An antibody Fv against phosphoserine phosphatase 1

Our target is phosphoserine phosphatase 1 from Clostridia. The site is a mostly helical surface with neighboring loops and a short stretch of strand, where hydrophobic side chains lie among many charged ones.

Here is the target sequence: MTTRLYIARHGQSEWNLENKIQGIQDTNLTETGIRQAQLLAKRLKSEKIDCIYSSDLKRAHETAQIIAQEFGLEVKKIPELREMSFGVWEGLTAEEINKLYKEIYQLWRINPDKAVIEKAETLKEVQKRILIETYNIIEENRGKNILIVSHGTSIKALILGILGIDLSFYPKIRLDNTSLNIIDIKEDGKAVLVLLNDTCHLRSDV

We begin with this antibody Fv: VH: QVQLQQWGAGLLKPSETLSLTCGVYGESARHSFWSWVRQPPGKRLEWIGEILYESIANYHPSLKSRVTISLDMSKNQFSLNLTSVTAADTAVYFCARPGKEYITALDPWGQGTLVTVSS VL: DIQMTQSPSFVSASVGDRVTITCRASQGIGNVLAWYQQKPGKAPKLVIYAVSNLHSGVPSRFSGSGSGTEFTLTISSLQPEDFATYYCQHDFQSWSFGQGTKLEIK

Predicted complex (target, then binder):
Amino acid sequence: MTTRLYIARHGQSEWNLENKIQGIQDTNLTETGIRQAQLLAKRLKSEKIDCIYSSDLKRAHETAQIIAQEFGLEVKKIPELREMSFGVWEGLTAEEINKLYKEIYQLWRINPDKAVIEKAETLKEVQKRILIETYNIIEENRGKNILIVSHGTSIKALILGILGIDLSFYPKIRLDNTSLNIIDIKEDGKAVLVLLNDTCHLRSDV
Amino acid sequence: QVQLQQWGAGLLKPSETLSLTCGVYGESARHSFWSWVRQPPGKRLEWIGEILYESIANYHPSLKSRVTISLDMSKNQFSLNLTSVTAADTAVYFCARPGKEYITALDPWGQGTLVTVSS
Amino acid sequence: DIQMTQSPSFVSASVGDRVTITCRASQGIGNVLAWYQQKPGKAPKLVIYAVSNLHSGVPSRFSGSGSGTEFTLTISSLQPEDFATYYCQHDFQSWSFGQGTKLEIK
Repeated sequence: MTTRLYIARHGQSEWNLENKIQGIQDTNLTETGIRQAQLLAKRLKSEKIDCIYSSDLKRAHETAQIIAQEFGLEVKKIPELREMSFGVWEGLTAEEINKLYKEIYQLWRINPDKAVIEKAETLKEVQKRILIETYNIIEENRGKNILIVSHGTSIKALILGILGIDLSFYPKIRLDNTSLNIIDIKEDGKAVLVLLNDTCHLRSDV
Repeated sequence: QVQLQQWGAGLLKPSETLSLTCGVYGESARHSFWSWVRQPPGKRLEWIGEILYESIANYHPSLKSRVTISLDMSKNQFSLNLTSVTAADTAVYFCARPGKEYITALDPWGQGTLVTVSS
Repeated sequence: DIQMTQSPSFVSASVGDRVTITCRASQGIGNVLAWYQQKPGKAPKLVIYAVSNLHSGVPSRFSGSGSGTEFTLTISSLQPEDFATYYCQHDFQSWSFGQGTKLEIK
């Protein structure tokens, strides 16, 4: 009996458009973000989604709600599915961070698992909390198809953790807004990555 | 409110397998990482490894080839197996859990089990 | 490979004294620093987590401070029950413990 995790990043937010680090700041979806979520919902319509969980941050919860409408399901909000808190970087662009926090920013880009950002979570802290919560969700829904809507950094940390891949690999993964990721969890607990960073629902077939 | 109780054989010969079990009381063993830590006589604490669910296990690199941590969710227990022991493996062994509000610290701990490997 | 070095290794002090124990990390570890008290034959007990937060049930005479690479545990008025070995610990990249500070009461 296999449990299937469908893991999606939220739609475009106001701060994605402005290239600002969001962390736990509670930003809104843009009109583009809403459309992205609607396209993902349409794509998932043929899948048998049994339950839906999201971060409690608006951008993720609203993305999940748009999808949930296609299934007549409620969205369960889970604070442990939030984005990494980025502390003093929140609200700043990459250019501003590179100017104000140059050494730590360069370290974050190369070895984020070694970076200490003032007032932020560490990447390891994020991975631990999202792993614990995701496995609690899996246990409650064994053999079911589960949708989790979360954030860029938290999902990367989750995927690396489920697969037993070192956090130093974080920079080698890209996750786009509303990208779909799929992992199968076998009954013995072994995990298989089925899909990573898929955005086919956003492409136009003219 | 979570309590950990541990048991297992405390006297081993070289090349034997160390086997310890930790019982989890007051919560389900599936809801956290579960750790083993050891303390050689008069020395610092050394983290051995941890397990979450039956499939996510992390081990200290120096022990990785000899250590297995297992979780038995039906018995609400987790275990430590360390193969090919030597006198250097003589230590007090503790099971422990990450704290609920401070996942980067360990609380609670089991009572400890002295394991002596003869020379 | 973040090394944790405690100082002093040994303290002999009287009841009522103020005692300060220092933990130094070989590189910055953020706020993922904890302090434990361990009595002979017993498991460690958590005293301070996240540098300065007092664990539930720990007397207010215990306090923690520090940032970056240098952290301290302070006992403001030493009591007989505080005789123990104290360890710092981080979990920034991996669980790691300091070598300990043994506190003896004169």

Binder residues carry the label VH or VL, and unlabelled residues belong to the target. Numbering runs sequentially along each chain and follows no antibody scheme. Every structure is computed, and every outcome comes from comparing predicted interfaces, with nothing measured. Each step starts from the best design so far, which we call the baseline.

1. Changing VH Tyr53 to Phe, VL Gly30 to Ser and VL Asp91 to Ala leaves predicted binding about the same. VH Phe53 keeps the contact with Tyr135 and adds Glu139, while VL Ser30 settles against Val116. VL Ala91, however, gives up the aspartate's salt bridges to Lys124 and Lys128. Gains may be offsetting a loss, but we cannot separate them, and the starting design remains the baseline.

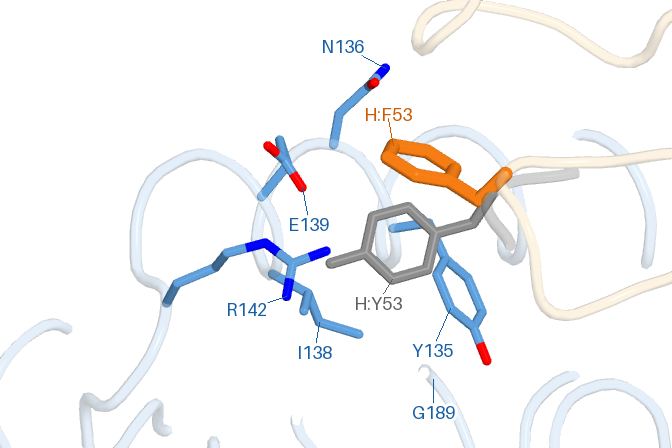
VH Tyr53 to Phe, with the old side chain in gray, the new one in orange, and target residues including Tyr135, Glu139 and Arg142 in blue. Here and below, any dashes link polar atoms that lie close in one sampled model; the text counts only contacts that most of the models share.

2. Set VL Asp91 to Val against the baseline, and the predicted advantage goes to the baseline by a wide margin. This CDR-L3 position again loses its bridges to Lys124 and Lys128. Elsewhere, VH Ile103 gains Glu125, but VL Val32 loses it, VH Leu52 leaves Tyr135, and VH Ser55 loses its hydrogen bond to the Gly189 backbone. Since the alanine variant holds level without the bridges, either its companion substitutions compensate or branched valine brings a further cost.

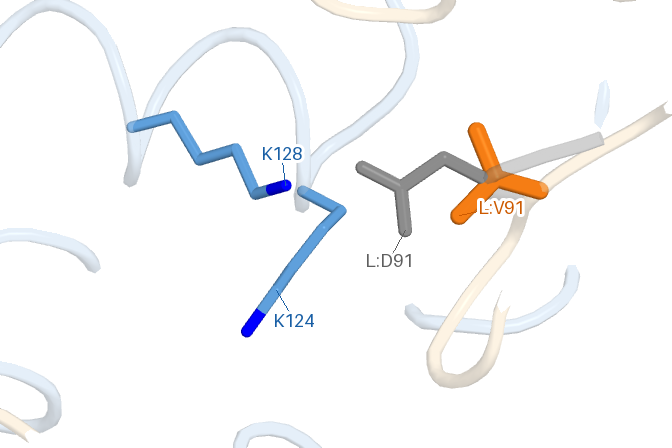
VL Asp91 to Val, shown with the target's Lys124 and Lys128.

3. With VH Arg30 to Tyr, binding is expected to increase. The arginine in CDR-H1 only grazes Asn136, whereas the tyrosine rests against Glu139. A broad, rigid ring may cover this part of the helix better than a flexible charged chain. The substitution comes alone, so it earns the credit, and we carry it forward.

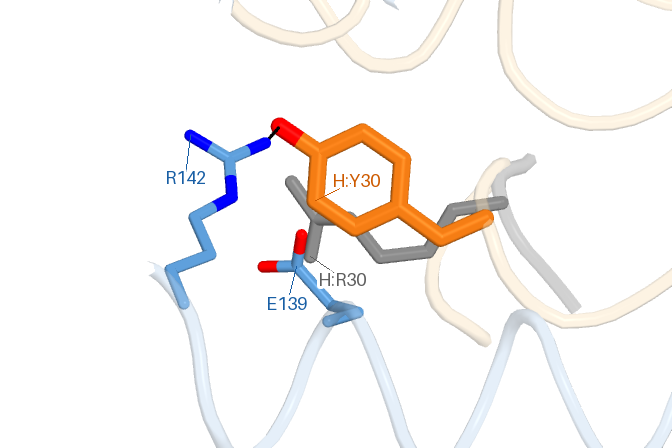
VH Arg30 to Tyr, shown with the target's Glu139 and Arg142.

4. Together, VH His31 to Arg, VL Asn31 to Asp and VL Gln93 to Asp strengthen predicted binding. Where the histidine just brushes Ile132 and Asn136, VH Arg31 lies against Asn136 and forms a salt bridge with Glu140, and VH Tyr30 now meets Asn136 too. VL Asp93 retains the backbone hydrogen bond to Lys124, while VL Asp31 puts a negative charge near Glu125, where the asparagine has no lasting contact. The arginine's reach and charge are a plausible explanation, though nothing isolates it. All three substitutions enter the baseline.

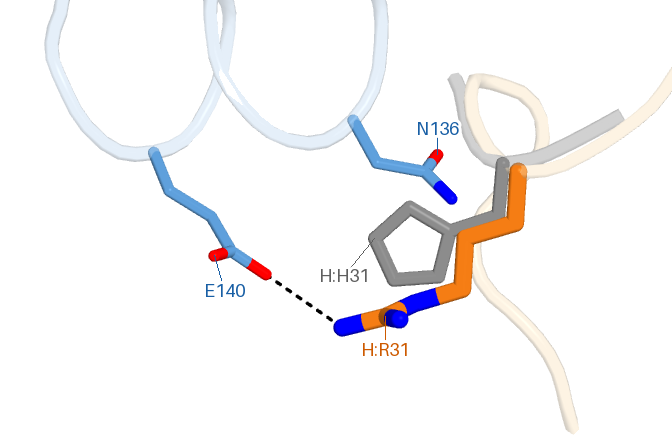
VH His31 to Arg, shown with the target's Asn136 and Glu140.

5. Comparing VH Ile103 to Asp with the baseline, the prediction favors the baseline. The isoleucine in CDR-H3 lies against Lys128 and Arg129, but the aspartate finds no stable partner. VH Glu50 gains a salt bridge to Lys128, yet VH Arg31 loses its packing against Asn136 and VH Thr104 leaves Glu125. An acid might seem natural beside basic residues, but lysine and arginine also have long hydrocarbon stems, and those are probably what this position uses.

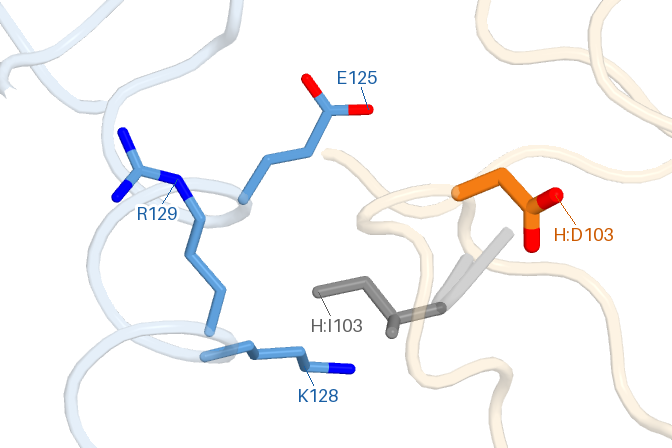
VH Ile103 to Asp, shown with the target's Glu125, Lys128 and Arg129.

6. Once we change VH Ser32 to Thr, VH Phe33 to Trp and VH Tyr102 to Asn, binding is expected to stay level. The tryptophan covers Lys128, Leu131 and Ile132 as the phenylalanine does, and adds a hydrogen bond to the Lys128 backbone. VH Thr32 still only skims Ile132, and VH Asn102 drops a faint contact with Glu125. Meanwhile, VH Arg31 switches its salt bridge from Glu140 to Glu139 and approaches the like-charged Arg142, and VH Tyr30 loses Glu139. This looks like an even trade, and the baseline stands.

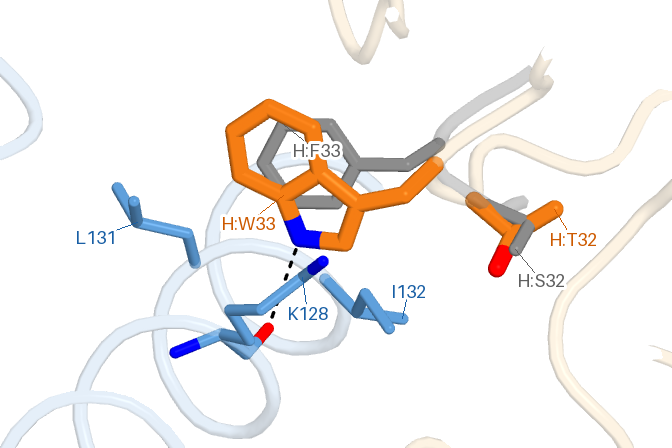
VH Phe33 to Trp and VH Ser32 to Thr, shown with the target's Lys128, Leu131 and Ile132.

7. VH Tyr53 to Glu leaves modelled binding essentially unchanged. The tyrosine in CDR-H2 leans on Tyr135 and Glu139 and hydrogen bonds to Glu139 and Arg142. Glutamate keeps Tyr135 and forms a salt bridge with Arg142, apparently replacing one useful polar arrangement with another. VH Arg31 again moves from Glu140 to Glu139, which VH Tyr30 releases. We keep VH Tyr53.

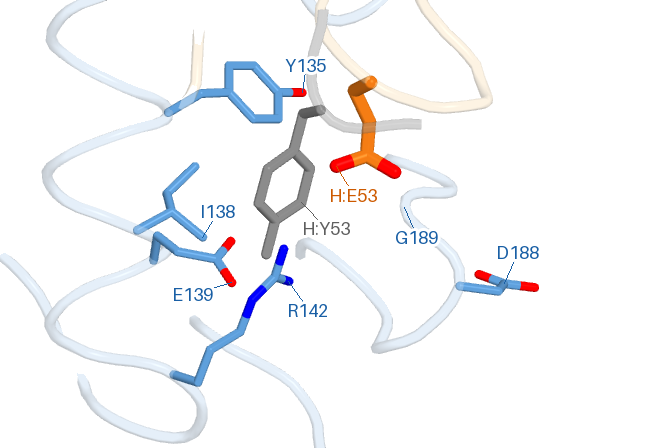
VH Tyr53 to Glu, with target residues including Tyr135, Glu139 and Arg142.

8. Weigh VH Ser32 to Thr, VH Ser55 to Thr and VH Tyr102 to Asn against the baseline, and the computed advantage goes to the variant. The local contacts explain little: VH Thr32 hardly reaches Ile132, VH Thr55 sits on Gly189 as the serine does, and VH Asn102 has no consistent partner. The benefit may be indirect, since VH Arg31 exchanges packing for hydrogen bonds with Asn136, and VH Glu50 gains a salt bridge to Lys128. Step 6 shares two of these substitutions but also includes the tryptophan, so it does not isolate VH Thr55. We carry all three forward.

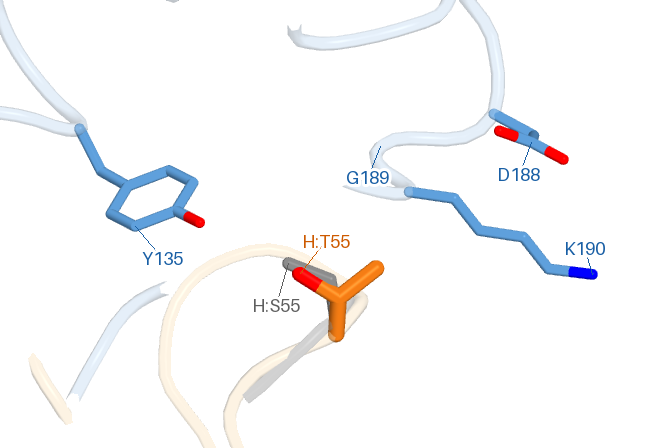
VH Ser55 to Thr, shown with the target's Tyr135, Asp188, Gly189 and Lys190.

9. With VL Trp95 to Tyr, binding is expected to remain level with the baseline. The tryptophan makes only glancing contact with Lys124 and Lys128, while the tyrosine hydrogen bonds to Lys128. That lysine already has acidic partners, which may be why another polar contact adds so little. We do not adopt the substitution.

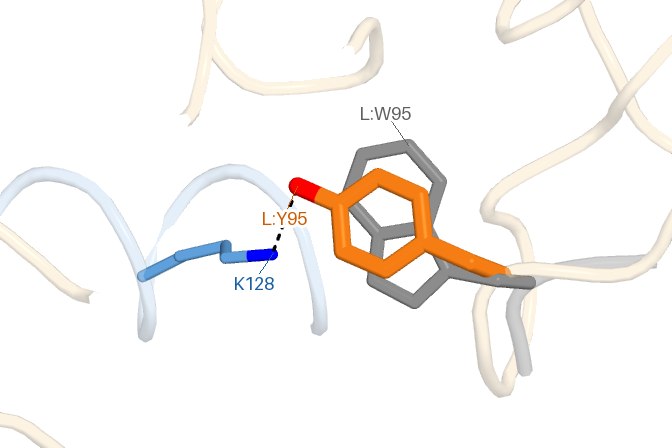
VL Trp95 to Tyr, shown with the target's Lys128.

10. VL Asp91 to Arg weakens predicted binding. The arginine reaches Glu125 and Lys128, but it sacrifices the salt bridges to Lys124 and Lys128 and sets a positive charge beside the latter. The VL Asp93 backbone bond to Lys124 also disappears, as does a hydrogen bond from VH Arg31 to Asn136. Added packing seems a poor return for reversing the charge, and the aspartate stays.

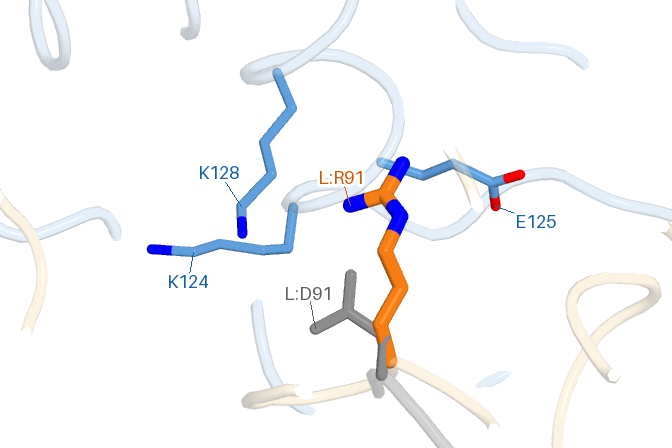
VL Asp91 to Arg, shown with the target's Lys124, Glu125 and Lys128.

11. Put VH Thr32 to His, VL Gly28 to Ala and VL Gly30 to Asp beside the baseline, and the baseline is predicted to bind better. VH His32 loses a marginal contact with Ile132, and its neighbor VH Arg31 loses a hydrogen bond to Asn136. VL Ala28, like the glycine, scarcely meets Val116. VL Asp30 trades a faint contact with Val116 for packing against Thr122, but brings its charge near Glu125. Either that repulsion or a disturbed CDR-H1 could be responsible, and we keep none of these substitutions.

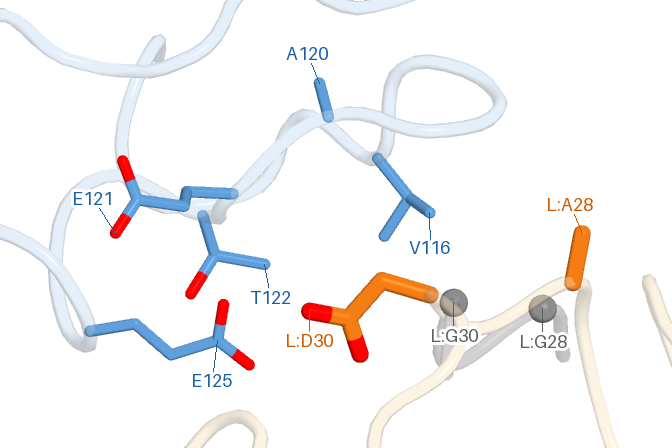
VL Gly30 to Asp and VL Gly28 to Ala, with target residues including Val116, Thr122 and Glu125.

12. After VH Ile56 to Val, VH Pro98 to Gly and VH Ile103 to Val, binding is expected to hold about level. The shorter valines lose some reach: VH Val56 keeps Tyr135 but loses Ile162, and VH Val103 keeps Lys128 and Arg129 but loses Ile132. Neither proline nor glycine at VH position 98 steadily engages the target. The remaining nonpolar contacts appear sufficient in this combination, and the baseline is unchanged.

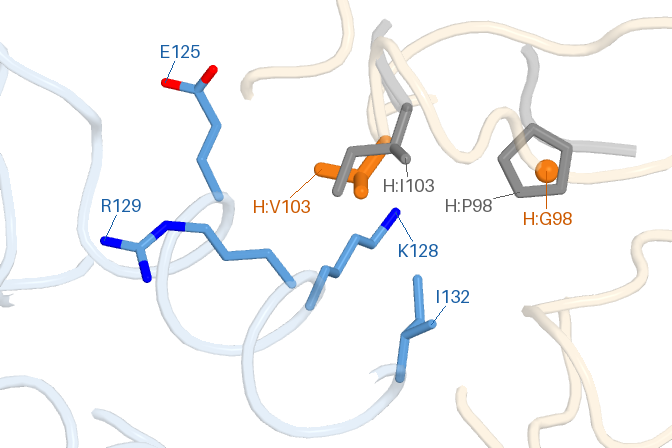
VH Ile103 to Val and VH Pro98 to Gly, shown with the target's Glu125, Lys128, Arg129 and Ile132.

13. Combining VH Tyr30 to Ser, VH Phe33 to Trp and VH Ile56 to Val weakens modelled binding. The small serine hardly reaches Asn136 and Glu139, which the tyrosine covers, and VH Arg31 loses its hydrogen bonds to Asn136. VH Trp33 adds Leu131 and a bond to the Lys128 backbone, while VH Val56 again loses Ile162. Those last two substitutions each appear in variants that tie, so suspicion falls on the missing tyrosine, without proof. We stay with the baseline.

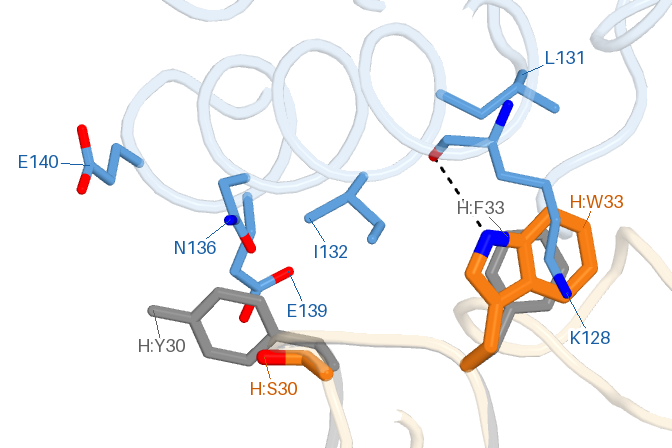
VH Phe33 to Trp and VH Tyr30 to Ser, with target residues including Lys128, Ile132, Asn136 and Glu139.

14. For VH Arg31 to Pro, VH Tyr53 to Asp and VL Asp93 to Glu versus the baseline, the prediction is a tie. The proline gives up the Glu140 bridge but keeps the backbone bond to Asn136 and nestles against Tyr135, Asn136 and Glu139. VH Asp53 leaves Glu139, holds Tyr135 and pairs with Arg142, while VL Glu93 keeps its backbone bond to Lys124 and adds a salt bridge to Lys114. Among other shifts, VH Tyr30 loses Asn136 and Glu139. The gains and losses seem to cancel, so the baseline remains.

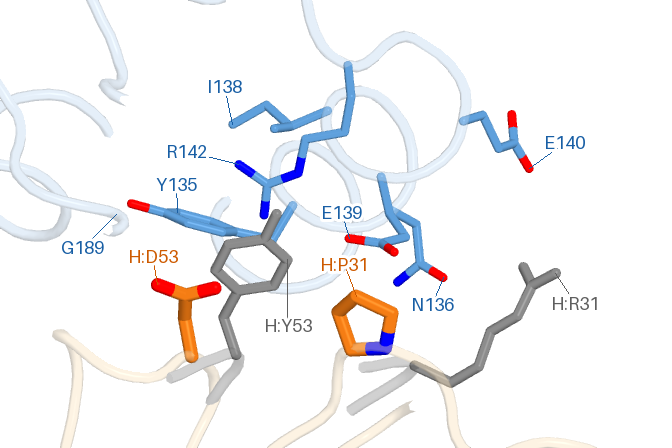
VH Arg31 to Pro and VH Tyr53 to Asp, with target residues including Tyr135, Asn136, Glu139 and Arg142.

The best design is therefore the one from step 8, predicted to bind far better than the start and with a confidently modelled interface. It carries VH Tyr30, VH Arg31, VH Thr32, VH Thr55 and VH Asn102, together with VL Asp31 and VL Asp93.

Here is its sequence: VH: QVQLQQWGAGLLKPSETLSLTCGVYGESAYRTFWSWVRQPPGKRLEWIGEILYETIANYHPSLKSRVTISLDMSKNQFSLNLTSVTAADTAVYFCARPGKENITALDPWGQGTLVTVSS VL: DIQMTQSPSFVSASVGDRVTITCRASQGIGDVLAWYQQKPGKAPKLVIYAVSNLHSGVPSRFSGSGSGTEFTLTISSLQPEDFATYYCQHDFDSWSFGQGTKLEIK

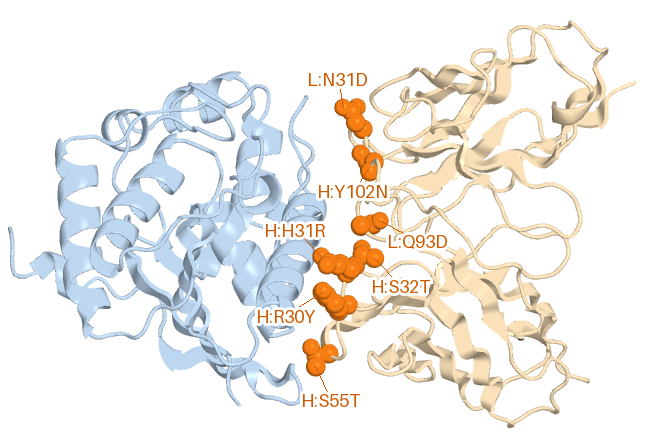
The whole final complex, with the target in pale blue, the binder in pale orange, and side chains that differ from the start as orange spheres.

So what does this target want? The predictions favor acids facing its lysines, with VL Asp91 bridging Lys124 and Lys128 and VH Glu50 joining it at Lys128. They favor nonpolar side chains along the helical face from Lys128 to Tyr135: an aromatic ring at VH position 33 and aliphatic residues at VH positions 52, 56 and 103. Alongside, VL Phe92 covers the patch around Val116.

Near Asn136, Glu139 and Glu140, the clearest preference is for VH Tyr30, with VH Arg31 supplying hydrogen bonds and a complementary charge. There seems to be more freedom at VH position 53, where aromatic and acidic residues all keep Tyr135, and at VL position 93, which holds Lys124 through a backbone bond.

The predictions argue against valine or arginine at VL position 91 and aspartate at VH position 103. Less certainly, because the substitutions come in groups, they discourage serine at VH position 30, histidine at VH position 32 and aspartate at VL position 30. Above all, they favor preserving the charge pairs and nonpolar cover around Lys128 while extending CDR-H1's contact along the helix.